A helical surface that mixes acidic side chains with leucines and glycines poses a chemical problem for a binder. Carboxylates are costly to strip of water unless they receive new polar partners, while leucines and the shallow spaces over glycines need a close fit. Such a site lay on the target here, a DUF732 domain-containing protein from Acidimicrobiales, and the binder was a nanobody. All structures and effects were computed, with a prediction of the interface, rather than an experiment, settling each verdict.

Target sequence: MTFRSLVLATVLVGGVLAGCGGDDRPSDAAWSVIWDGERGLVPTEAELTAGGRDLCDELVGLYRERFDDLMPTPSEGLDDAVDAWTEQAEQIAFECPTDPEILAAEYEALRRLEAEIDAGLAAG

Starting nanobody: QVQLQESGGGLVQAGGSLRLSCAASGRILIIFLMGWYRQAPGKERELVATIFSGGIKVYADSVRGRFTIARDNAKNTVYLQMNSLNPEDTAVYYCNAVAPDAETGTFGRYWGQGTQVTVSS

Residues are numbered sequentially along each chain, not by an antibody scheme. Changes were always to the nanobody, and each candidate was built on and compared with the reference, the best design up to then. The starting design had no reliably modelled pose.

The first candidate changed Thr50 to His in CDR2 and was predicted to be harmful. An imidazole is bulkier than threonine's side chain, but with no trustworthy pose for either design, no contact could be blamed.

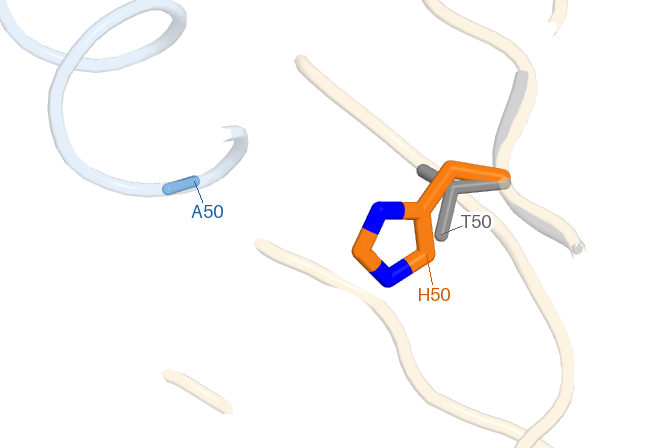
Thr50 to His near target Ala50, with the old binder laid onto the new pose; the old side chain is gray, the new one orange and target residues blue. Here and below, any dashes link polar atoms that lie close in one sampled model; the discussion ignores those that don't recur across predictions.

With Tyr59 to Leu in CDR2 and Thr106 to Leu, Phe107 to Ala and Arg109 to Pro in CDR3, computed binding went down. Aromatic rings were lost and proline constrained the backbone, but the pose stayed uncertain and the effects could not be separated.

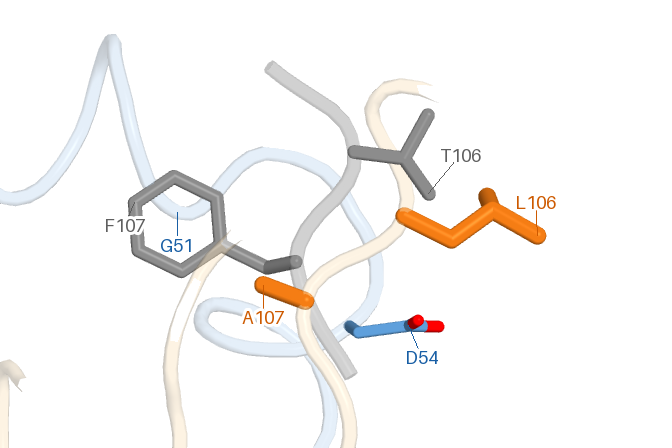
Phe107 to Ala and Thr106 to Leu, overlaid near target Gly51 and Asp54.

Thr50 to Arg was predicted to destabilize the complex, again without a dependable pose. Both histidine and arginine are larger than threonine, so room at this position may have been limited.

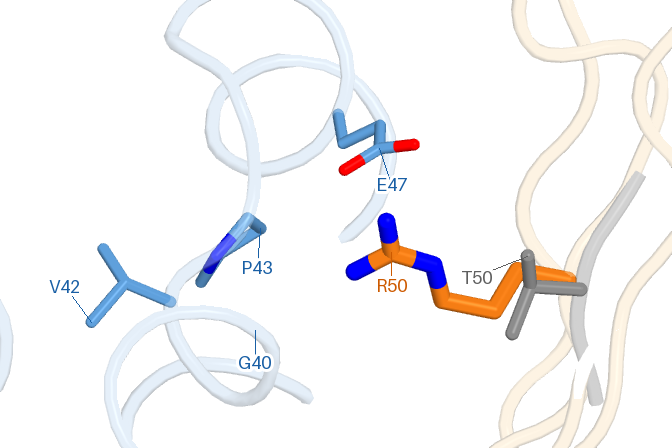
Thr50 to Arg, overlaid near target Gly40, Val42, Pro43 and Glu47.

Pairing Phe52 to Leu in CDR2 with Arg109 to Ser lowered computed binding. One change removed a ring and the other a charge, and the unsettled pose did not reveal which mattered.

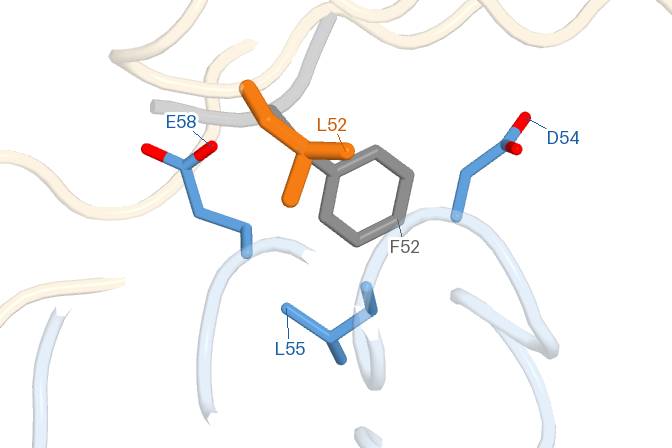
Phe52 to Leu, overlaid near target Asp54, Leu55 and Glu58.

Ile56 to Arg, in CDR2, was predicted to be harmful. A positive charge might seem a natural match for an acidic target, yet it brought no reliable pose.

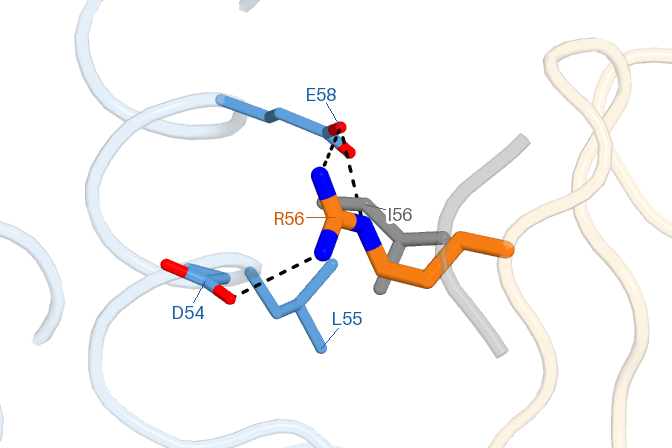
Ile56 to Arg near target Asp54, Leu55 and Glu58.

When Thr50 to His was combined with Gly54 to Arg, also in CDR2, computed binding fell. The pose remained unresolved, and since His50 had been unfavorable alone, the cost of Arg54 was unknown.

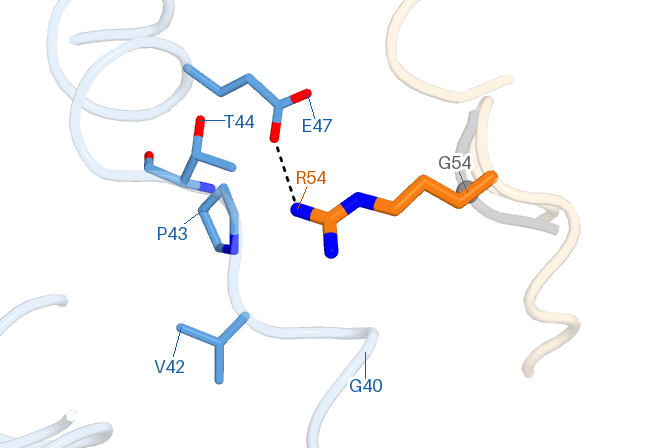
Gly54 to Arg, overlaid near target Gly40, Pro43, Thr44 and Glu47.

Leu33 to Arg in CDR1, together with Phe52 to Gln, was predicted to destabilize the complex. Both swapped hydrophobic side chains for polar ones, but there were no credible contacts to interpret.

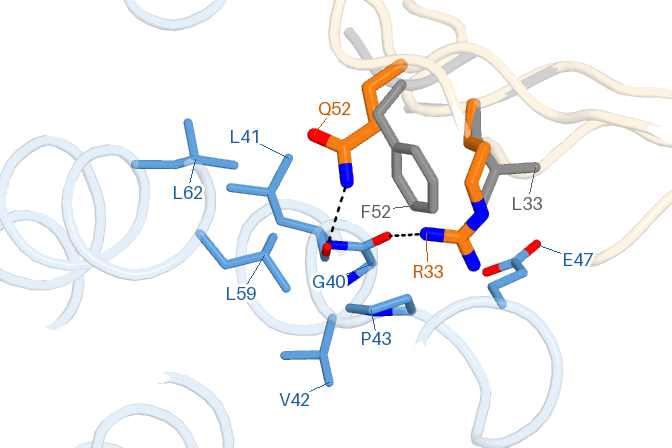
Phe52 to Gln and Leu33 to Arg, overlaid near target Leu41, Pro43, Glu47, Leu59 and Leu62.

Phe32 to His, in CDR1, was predicted to be harmless, leaving the design about level. A more polar ring did not settle the pose, and the starting design remained the reference.

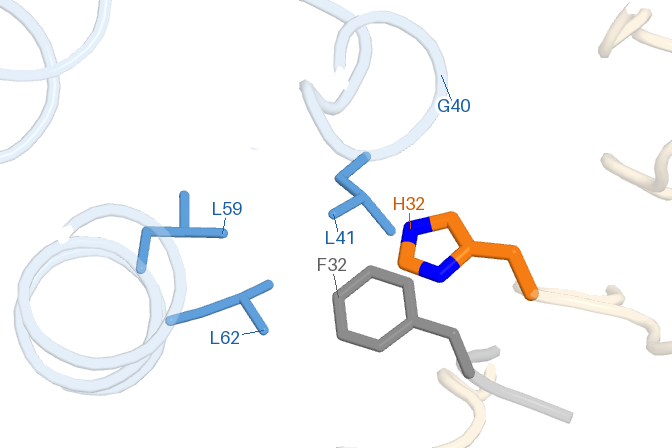
Phe32 to His near target Gly40, Leu41, Leu59 and Leu62.

Tyr59 to His was predicted to be helpful, and this candidate became the reference. A credible pose emerged, in which His59 only grazed the target's Ala50. So light a contact did not explain the gain.

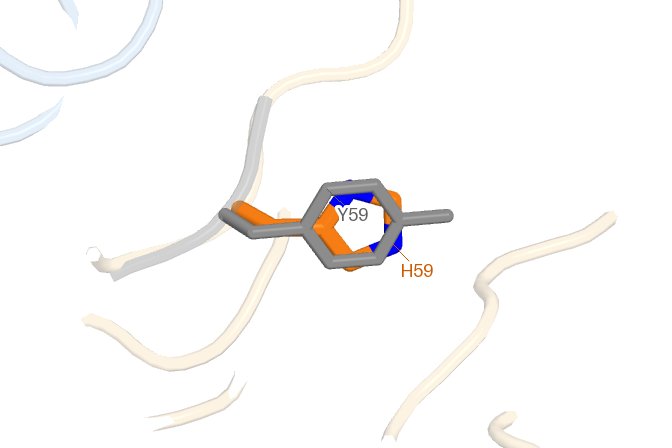
Tyr59 to His, with no target residue close enough to be drawn.

With Ile56 to Thr and, in CDR3, Pro100 to Leu, computed binding went up sharply, and both were carried forward. Ile56 had lain against the target's Asp54 and Glu58. Thr56 packed against Asp54 and Leu55 and hydrogen-bonded to Glu58, plausibly because threonine keeps a branched shape while offering the carboxylate a hydroxyl. Neither residue at position 100 made steady contact.

The pose also shifted. The nanobody's Phe52 settled against target Glu47 and its Gly54 backbone gained a hydrogen bond to Glu58, while its Arg109 lost a salt bridge to Glu47. Thr56 offered the more visible explanation, but Leu100 could have contributed by reshaping its loop.

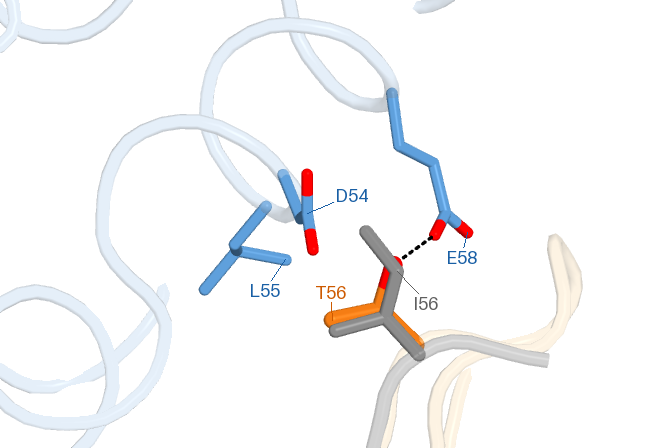
Ile56 to Thr, overlaid near target Asp54, Leu55 and Glu58.

Arg109 to Gln left computed binding about the same and was not adopted. Arginine had hydrogen-bonded to the backbone of target Gly40, whereas glutamine rested against Val13 in a different pose. The tie therefore compared separate binding modes and said little about local chemistry.

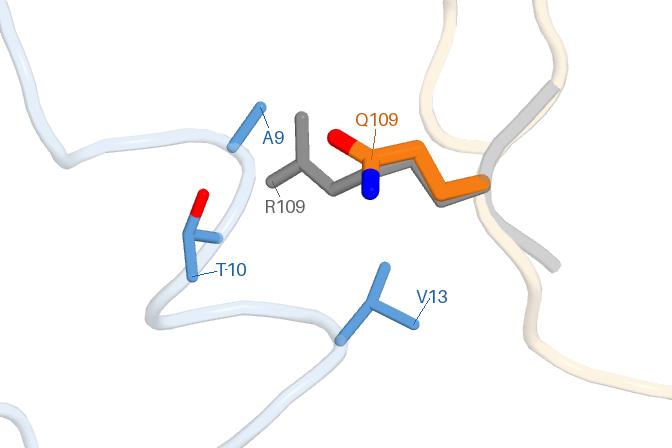
Arg109 to Gln, overlaid near target Ala9, Thr10 and Val13.

Phe107 to Trp was predicted to stabilize the complex and entered the reference. Both rings packed against the target's Gly37, Leu41 and Arg66. Glycine leaves a helix face open to a flat ring, so the broader indole probably covered the same patch more fully.

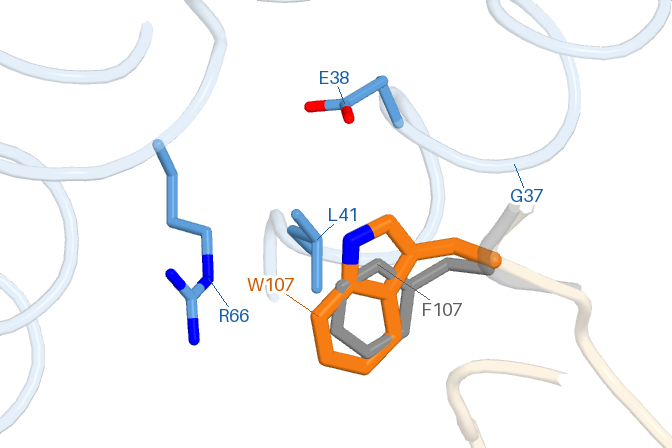
Phe107 to Trp near target Gly37, Glu38, Leu41 and Arg66.

Thr106 to Leu with Arg109 to Gln was predicted to be harmless, and the reference stood. Position 106 moved its packing from target Val33 to Ile34. Arg109 had by now only brushed Gly40 and Val42, while Gln109 packed on Gly40 and hydrogen-bonded to the Asp36 backbone. These tidier contacts brought no net gain.

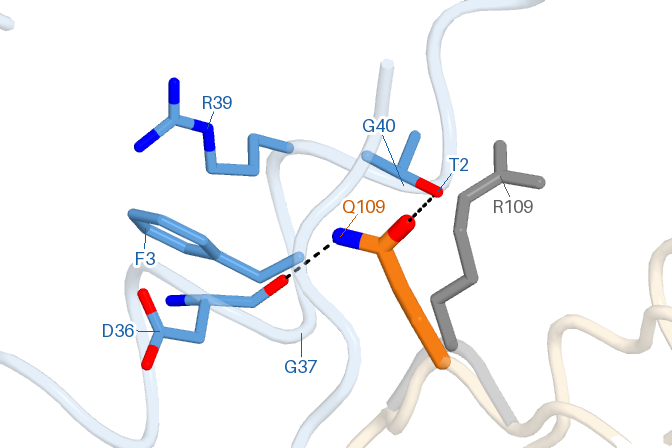
Arg109 to Gln near target Asp36, Gly37, Arg39 and Gly40.

Thr106 to Leu alone made no appreciable difference to computed binding and was set aside. Leucine leaned on target Val33 just as threonine had, suggesting that extra hydrophobic bulk added little by itself.

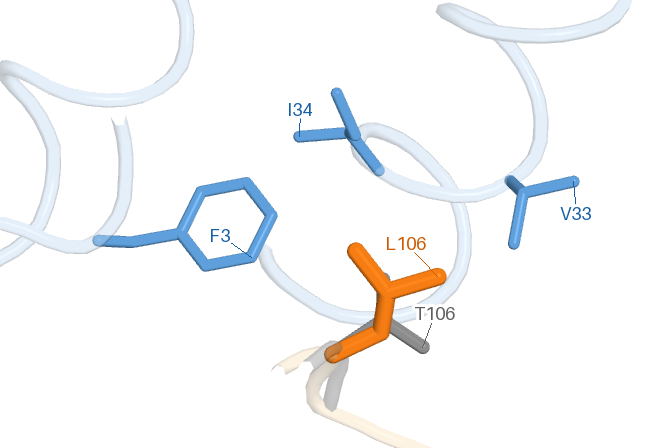
Thr106 to Leu near target Phe3, Val33 and Ile34.

A candidate combining Leu33 to Ser, His59 to Tyr, Thr106 to Leu and Arg109 to Gln raised computed binding and became the reference. Leu33 had skimmed target Glu47, whereas Ser33 made no steady contact, and the restored Tyr59 grazed Ala50 as histidine had. Leu106 spread from the Val33 contact of threonine to include Arg4 and Ile34, and Gln109 again packed on Gly40 and bonded to the Asp36 backbone.

Because the changes at 106 and 109 had been neutral as a pair, the gain seemed to need Ser33, Tyr59 or both. Perhaps removing leucine from beside a carboxylate let the loops seat better, though no candidate isolated that effect.

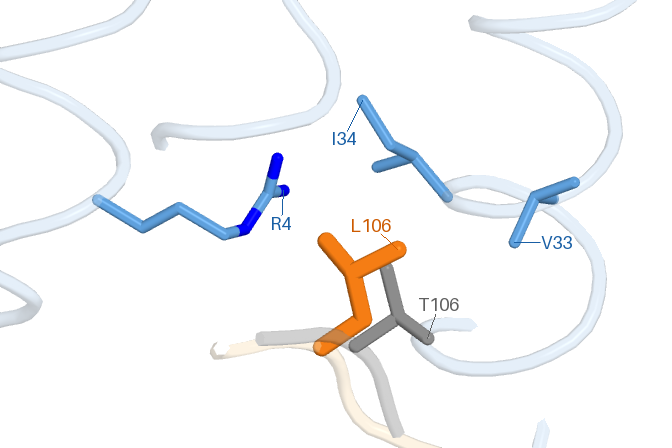
Thr106 to Leu near target Arg4, Val33 and Ile34.

Gly105 to Leu with Leu106 to Arg, both in CDR3, was predicted to be strongly harmful and was dropped. Gly105 had lightly touched target Arg4, but Leu105 found no steady partner, and Arg106 kept Ile34 while losing Arg4 and Val33. A positive charge may have suited this hydrophobic patch beside an arginine poorly, or the loop may have needed glycine's flexibility.

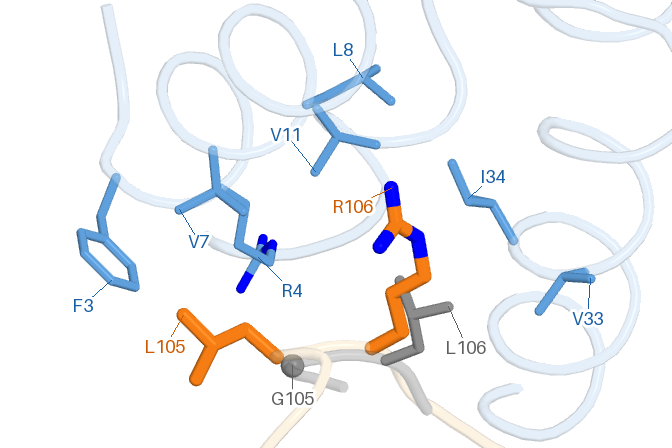
Leu106 to Arg and Gly105 to Leu near target Phe3, Arg4, Val33 and Ile34.

The best design overall carried Ser33, Thr56, Leu100, Leu106, Trp107 and Gln109. Its modelled interface was confident, and its computed binding was far above that of the start.

Final nanobody: QVQLQESGGGLVQAGGSLRLSCAASGRILIIFSMGWYRQAPGKERELVATIFSGGTKVYADSVRGRFTIARDNAKNTVYLQMNSLNPEDTAVYYCNAVALDAETGLWGQYWGQGTQVTVSS

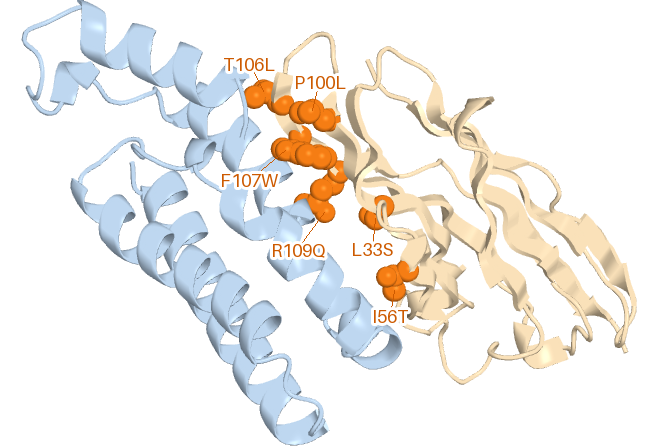
The whole final complex, with the target pale blue, the binder pale orange and side chains that differ from the start as orange spheres.

The predictions favored meeting this target's carboxylates with neutral hydrogen-bond donors. The nanobody's Thr50 and framework Tyr37 bonded to target Glu47, while Ser53, Thr56 and the Gly54 backbone bonded to Glu58. Around them, binder Phe52 covered Pro43, Glu47 and Leu55, Val58 lay over Ala50 and Gly51, and Leu47 rested on Ala46 and Glu47.

The nonpolar patches were matched by rings and aliphatic side chains. Binder Phe32 sat against target Leu41, Leu59 and Leu62, and position 107 preferred the broad ring of tryptophan over Gly37 and Leu41. Val98 and Gln109 covered Gly40, with the glutamine also bonding to the Asp36 backbone, and Leu106 lay on Val33 and Ile34, although these last two changes showed no benefit by themselves.

The predictions argued against bulky residues at position 50, against replacing Gly105 and Leu106 together with leucine and arginine, and against adding arginine merely because the target was acidic. Every candidate that introduced one lowered computed binding, although most lacked a reliable pose and several carried other changes.